Tuning a minibinder against the glycine cleavage system H protein

The target was a bacterial glycine cleavage system H protein, the small carrier that shuttles intermediates between the enzymes that break down glycine. The site was a patch of strands and loops that mixed valines and threonines with several lysines, a glutamate and a tryptophan. A 94-residue minibinder met it mainly with its own strands. Every structure and binding outcome here came from prediction, and none was measured.

Target sequence: MAVVNGCNIPEDLLYDVDAEANAFTWAKDNGDGTFTIGLTSVATAMAGRLVAYTPKKVGKSVERRKSVATIESGKWVGPVPSPLSGEIVEINESLKGNPALVNDDPYGAGWIAKIKPSNPDEVGQLLKGQSAIDALTKVINEKGIKCG

Starting binder: EIKYPKDATEKDKKLAEKIVKLIKEELKKAFKGIEEEELESGVEIEFRKDGDNVFIRYSAEDLPVFAKYDKKTGDLQIIIDQDIIVFVPLGKLQ

This is the structural model for those sequences.
């Protein structure tokens, strides 16, 4: 677990970090051909506390960097861009009644969707290890983000 | 009809109705042949506010629409079907 300016960055996740695409997401290999995806603590610090979560339906296919869900905070409405192209196989029903779980536990209970990838080459485009930490650290420093 | 928070003012309600009308206009542009009745049937509309920002969630079956209106700039952003983003520079709505 790396911590940069109070922001937790788990070291065992894959990351999609691209400021132009507004992409600050993580992916976890579930070991069964699906990936769990969610927002990083960096993304939730920028968005503010969430008040609504509107996922796309299970069975929908999405392209990488297209929306899997729409999130709303007091000051923001926007997409959660998928780190991977694929089919949505599960959504987090717990967020419908408690969207702030995304803020409170972004890497655990606050997960956004589970995707069955349609393009496995995209997994290799995701950042991991020190490269992910460096990319997120650059965003934290450039935007003056503080977590906690 | 539009669901309002308990603290919604008459000014809030008039603004929400104007924004909903604009959402319907943008939907007609995005989906040729759509009838006014289809835009009103089975639709739930929720209004919320935060400071100078006003938000509308327009929920139809399989067609969610989100709008954000910034009272300071007069800018309206509409997100259609979660992927199509339309910016409408309206100026301040009365």
């Amino acid at each position: 677990m790396a911590v940069v300016n109070g922001c937790n960055i788990p070291e065992d996740l894959l990351y999609d970090v691209d400021a132009e695409a507004n992409a600050f997401t993580w992916a976890k290999d579930n070991g069964d051909g699906t990936f769990t995806i969610g927002l990083t603590s960096v993304a939730t610090a920028m968005a503010g506390r969430l008040v609504a979560y509107t996922p796309k339906k299970v069975g929908k296919s999405v392209e990488r960097r297209k929306s899997v869900a729409t999130i709303e905070s007091g000051k923001w409405v926007g997409p959660v861009p998928s780190p991977l192209s694929g089919e949505i196989v599960e959504i987090n029903e717990s967020l419908k009644g408690n969207p702030a779980l995304v803020n409170d536990d972004p890497y655990g209970a606050g997960w956004i969707a589970k995707i069955k990838p349609s393009n496995p080459d995209e997994v290799g485009q995701l950042l991991k290890g020190q490269s992910a930490i460096d990319a997120l650290t650059k965003v934290i420093n450039e935007k003056g983000i503080k977590c906690g | 009809e539009i669901k309002y928070p308990k603290d919604a003012t008459e000014k809030d309600k008039k603004l929400a109705e104007k924004i909903v009308k604009l959402i319907k206009e943008e939907l007609k542009k995005a989906f040729k042949g759509i009838e006014e009745e289809e835009l009103e049937s089975g639709v739930e509309i929720e209004f919320r506010k935060d400071g100078d920002n006003v938000f509308i969630r327009y929920s139809a079956e399989d067609l969610p629409v989100f709008a954000k209106y910034d009272k300071k700039t007069g800018d309206l952003q509409i997100i259609i079907d979660q992927d199509i983003i339309v910016f409408v520079p309206l100026g301040k709505l009365q």

Each trial made one edit to the reference, meaning the best binder up to that point.

The first trial put methionine in place of Gln77, and predicted affinity rose. The glutamine, on the binder's fourth strand, had no consistent partner, whereas methionine rested against the target's Val77. A flexible, nonpolar side chain probably made a better neighbour for valine than a polar amide did. This design became the reference.

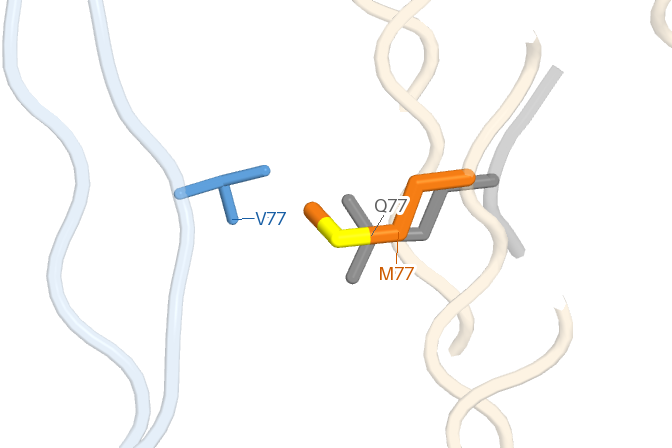
Methionine (orange) in place of binder Gln77 (gray), with the target's Val77 in blue. Dashes in these pictures mark polar contacts in a single prediction; only those that persist from model to model count as bonds in the text.

Proline in place of Gln82 was predicted to weaken binding severely. From a binder loop, the glutamine had hydrogen-bonded to the target's Thr70 and the backbone of Thr54 while leaning on Lys56. Proline has no polar side chain for such bonds and also constrains the backbone. Either could have mattered, but the complex could not be modelled reliably, and the edit was dropped.

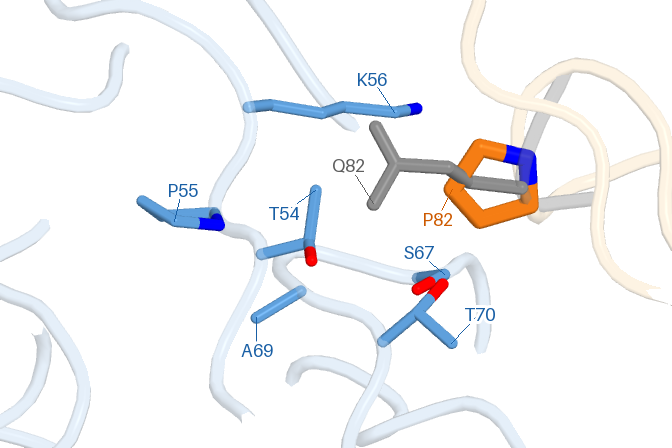
Proline in place of binder Gln82, shown with target residues including Thr54, Lys56 and Thr70.

With tyrosine in place of Glu61, predicted affinity was about unchanged. This loop glutamate had formed a salt bridge with the target's Lys57, and tyrosine found no lasting contact. The bridge therefore seemed dispensable, as ion pairs exposed to water often are. The reference stayed as it was.

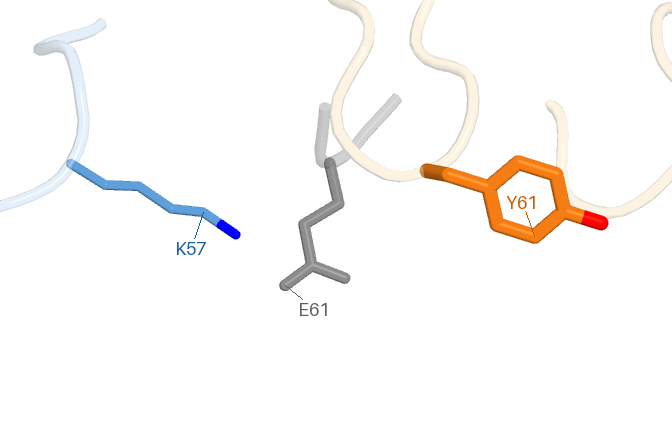
Tyrosine in place of binder Glu61, with target Lys57.

Glutamine in place of Arg57, on the second strand, made little difference to predicted binding. A salt bridge to the target's Glu72 gave way to glancing contact with Glu72 and Thr54. The binder's Arg48 also paired with that glutamate, which may explain why the loss was tolerated. The edit was not kept.

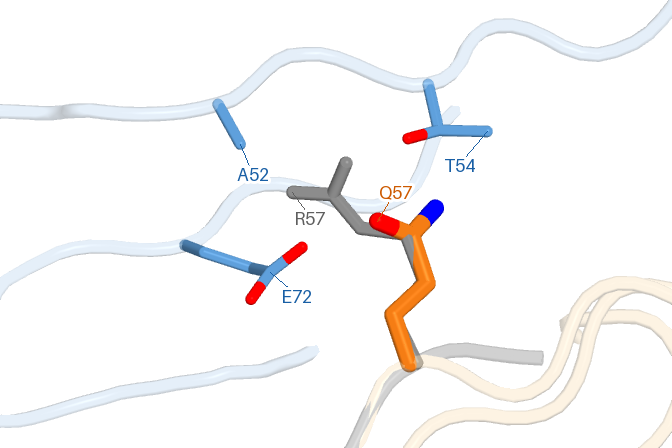
Glutamine in place of binder Arg57, with target Ala52, Thr54 and Glu72.

Arginine in place of Lys68, on the third strand, was predicted to bind about as well as the reference. The lysine had donated a hydrogen bond to the backbone of the target's Lys75, while arginine only brushed Lys75 and Val77. With the positive charge preserved, losing that bond apparently cost little. Lysine stayed.

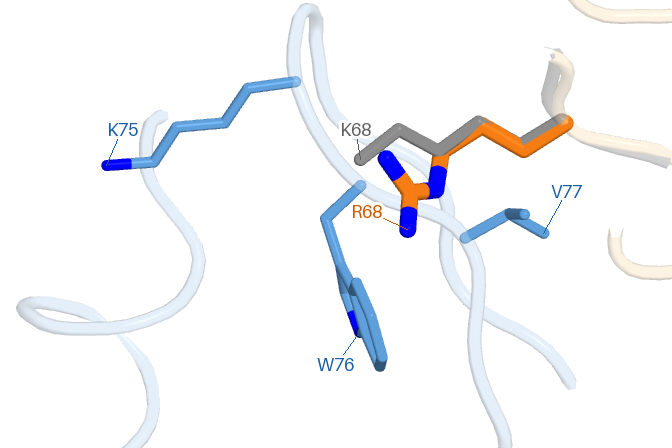
Arginine in place of binder Lys68, with target Lys75, Trp76 and Val77.

Glutamate in place of Lys68 gave a poorer predicted binder and was discarded. It too lost the backbone hydrogen bond, and it merely grazed the target's Lys75, Trp76 and Val77. Since arginine had shed the same bond harmlessly, the likelier problem was a negative charge beside a backbone carbonyl and nonpolar side chains.

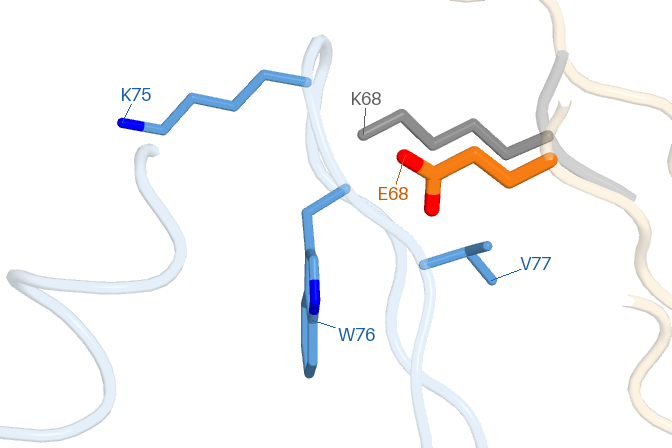
Glutamate in place of binder Lys68, with target Lys75, Trp76 and Val77.

Histidine in place of Gln82 was predicted to strengthen binding. It kept the hydrogen bond to the target's Thr70 and the contact with Lys56, and lay against Thr54 instead of bonding to its backbone. Elsewhere, binder Phe66 lost touch with target Glu72. Histidine may have suited this spot because its ring offers both a flat packing surface and a hydrogen-bonding nitrogen. His82 joined Met77 in the reference.

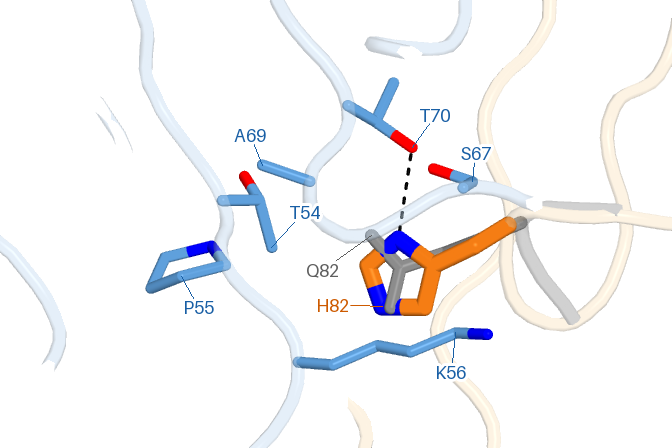
Histidine in place of binder Gln82, shown with target residues including Thr54, Lys56 and Thr70.

Predicted affinity fell with glutamine in place of Phe66. From the third strand, the phenyl ring had covered the target's Thr54, Thr70 and Val77, all of which carry methyl groups. Glutamine reached Thr70 and Val77 but not Thr54, and its amide was probably a poor substitute for that nonpolar cover. New contacts from binder Pro64 to target Thr54 and from binder His82 to target Pro55 did not compensate, so phenylalanine remained.

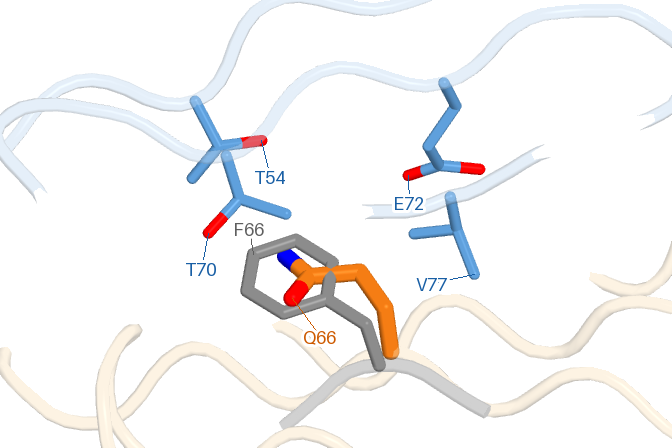
Glutamine in place of binder Phe66, with target Thr54, Thr70, Glu72 and Val77.

Leucine in place of Arg48, on the first strand, was predicted to bind far worse. Arginine had made a salt bridge with the target's Glu72 and a hydrogen bond to the backbone of Ser73. Leucine could form neither and settled on no other partner. The surroundings loosened too: binder Asp50 left target Gly74, and binder Phe55 left target Lys75 and Val77, although Phe66 regained Glu72. Arg48 appeared to anchor this side of the interface, and it was retained.

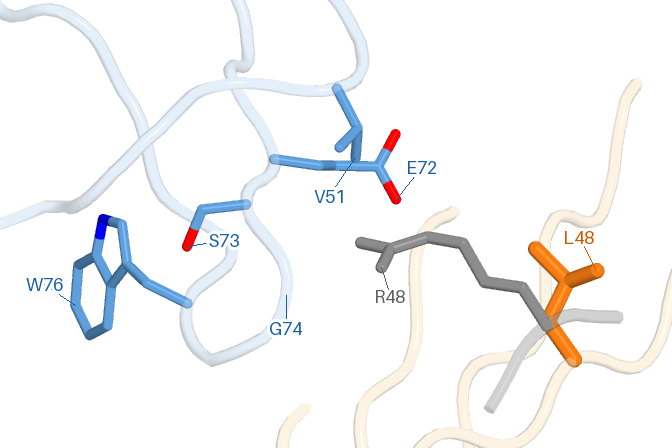
Leucine in place of binder Arg48, shown with target residues including Glu72, Ser73 and Gly74.

Tryptophan in place of Arg48 also lowered predicted affinity, though less steeply. Its broad ring lay against the target's Val51 and Gly74, and binder Phe66 again reached target Glu72, but arginine's polar bonds were gone. The added packing seemed to repay only part of that loss, and the reference was unchanged.

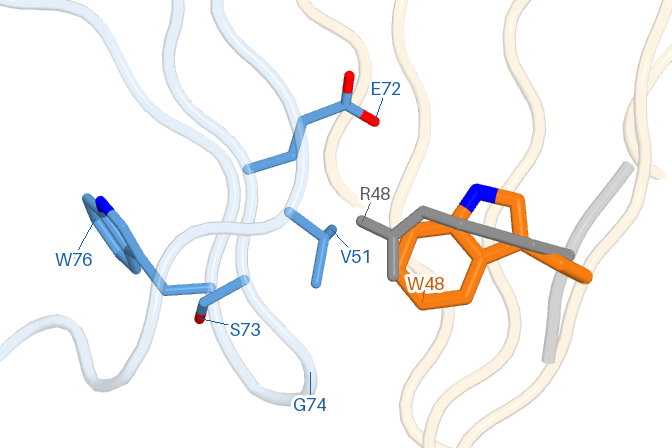
Tryptophan in place of binder Arg48, shown with target residues including Val51, Glu72 and Gly74.

Glutamine in place of Asp83 produced a much poorer predicted binder. On the fifth strand, the aspartate had paired with the target's Lys56, touched Lys66 and hydrogen-bonded to the backbone of Ser67. The longer, neutral glutamine held none of these, suggesting that a compact negative charge suited this lysine-flanked spot. Binder Arg48 gained a bond to the backbone of target Gly74, and binder Arg57 and Pro64 reached target Thr54, while binder Lys68 lost its backbone bond. The edit was set aside.

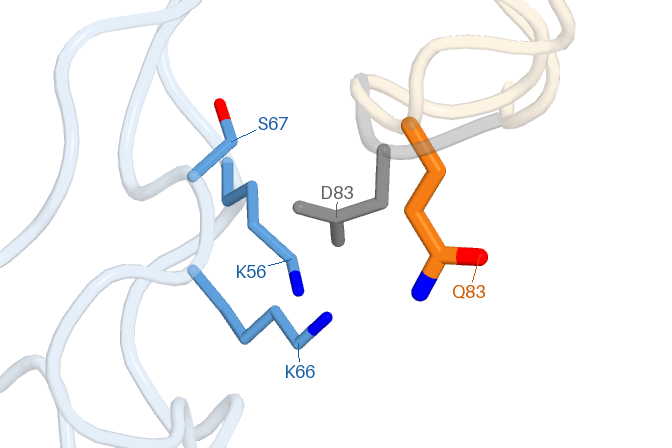
Glutamine in place of binder Asp83, with target Lys56, Lys66 and Ser67.

With isoleucine in place of His82, predicted affinity fell sharply. Isoleucine touched a wider stretch of the target, spanning Thr54, Pro55, Lys56, Ser67 and Ala69, but it could not hydrogen-bond to Thr70. Contacts shifted elsewhere as well, with gains for binder Arg48, Pro64 and Phe66 and losses for Phe55, Lys68 and Asp83. Broader nonpolar contact apparently could not replace a well-placed polar group, so histidine stayed.

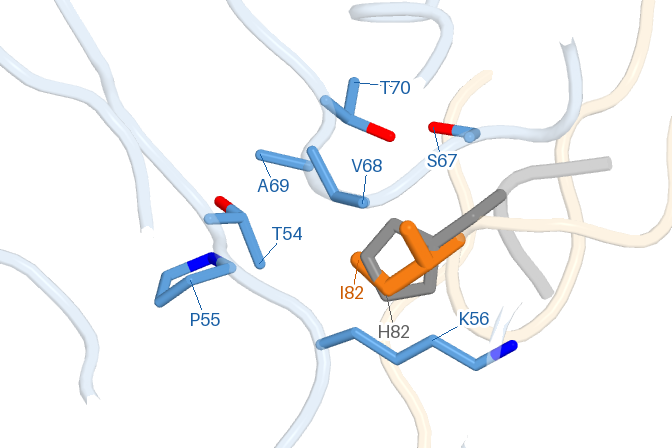
Isoleucine in place of binder His82, shown with target residues including Thr54, Pro55, Lys56, Ser67, Ala69 and Thr70.

Leucine in place of Lys68 was predicted to bind better. It traded the bond to the target's Lys75 backbone for packing against Trp76 and Val77. Binder Met77 now reached Trp76 too, and binder Asn53 bonded to the backbone of target Gly74, although binder Phe55 lost contact with Val77. Together with the arginine and glutamate results, this suggested a mainly hydrophobic spot that tolerated long, positive side chains but preferred a nonpolar one. Leu68 was carried into the reference.

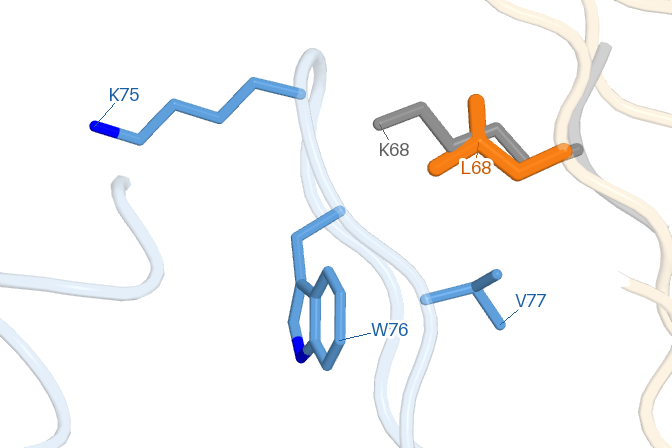
Leucine in place of binder Lys68, with target Lys75, Trp76 and Val77.

Threonine in place of His82 was predicted to weaken binding greatly and was not adopted. No dependable bound arrangement emerged, so its contacts were unknown. Threonine can form hydrogen bonds, but it may have been too short to reach the target's Thr70 as glutamine and histidine had. Like isoleucine, it also branches next to the backbone, which might have strained the loop.

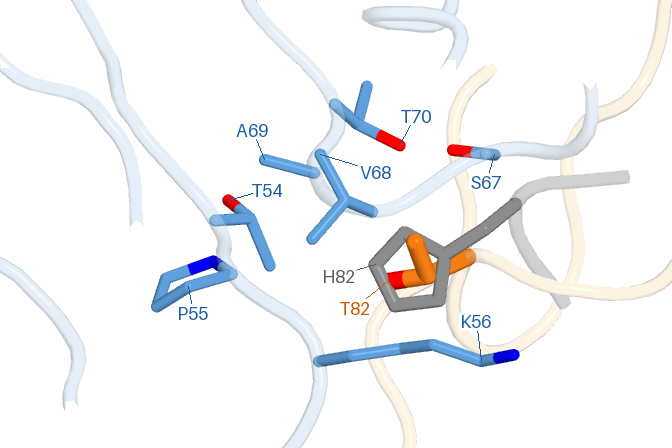
Threonine in place of binder His82, shown with target residues including Thr54, Lys56 and Thr70.

Lysine in place of Glu17 left predicted affinity essentially level. The position lay on the binder's first helix, away from the interface, and neither residue engaged the target. That probably explains why even a charge reversal went unnoticed. The reference kept its glutamate.

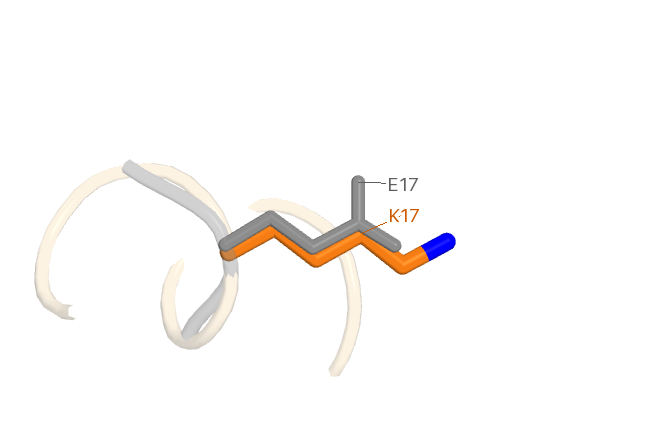
Lysine in place of binder Glu17, with no target residue near enough to draw.

Methionine in place of Phe66 made a far poorer predicted binder and was rejected. It met the same target residues, Thr54, Thr70 and Val77, and binder Arg57 and Pro64 even gained contacts with Thr54. The contacts alone did not explain the drop. Given that glutamine had also done worse here, the rigid, flat shape of the ring may have been what counted.

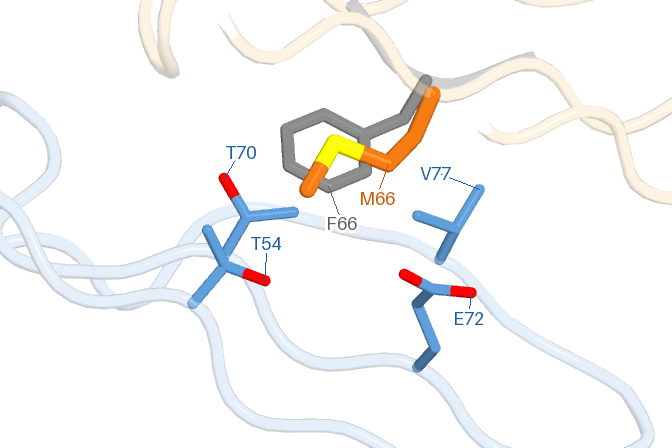
Methionine in place of binder Phe66, with target Thr54, Thr70, Glu72 and Val77.

The best design overall carried methionine in place of Gln77, histidine in place of Gln82 and leucine in place of Lys68. It was predicted to bind far better than the starting binder, and its interface was modelled with confidence.

Final binder: EIKYPKDATEKDKKLAEKIVKLIKEELKKAFKGIEEEELESGVEIEFRKDGDNVFIRYSAEDLPVFALYDKKTGDLMIIIDHDIIVFVPLGKLQ

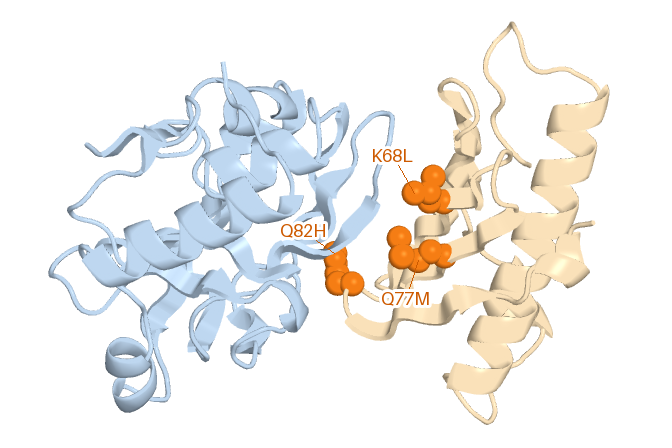
The final complex, with the target in pale blue, the binder in pale orange and the side chains that differ from the start as orange spheres.

Against this target, the predictions favored nonpolar packing held between specific polar anchors. The packing came from an aromatic ring at binder position 66, over the target's Thr54, Thr70 and Val77, and from hydrophobic side chains at 68 and 77, against Trp76 and Val77. The favored anchors were arginine at 48 for the target's Glu72 and Ser73 backbone, aspartate at 83 for its Lys56 and Ser67 backbone, and a polar side chain at 82 able to reach Thr70, with histidine ahead of glutamine.

The salt bridges from binder positions 57 and 61 could each be given up at little predicted cost. The edits to avoid, by these predictions, were swapping Arg48 for a hydrophobic residue, neutralizing Asp83, exchanging the Phe66 ring for a flexible chain, putting a negative charge at 68, and placing proline, isoleucine or threonine at 82.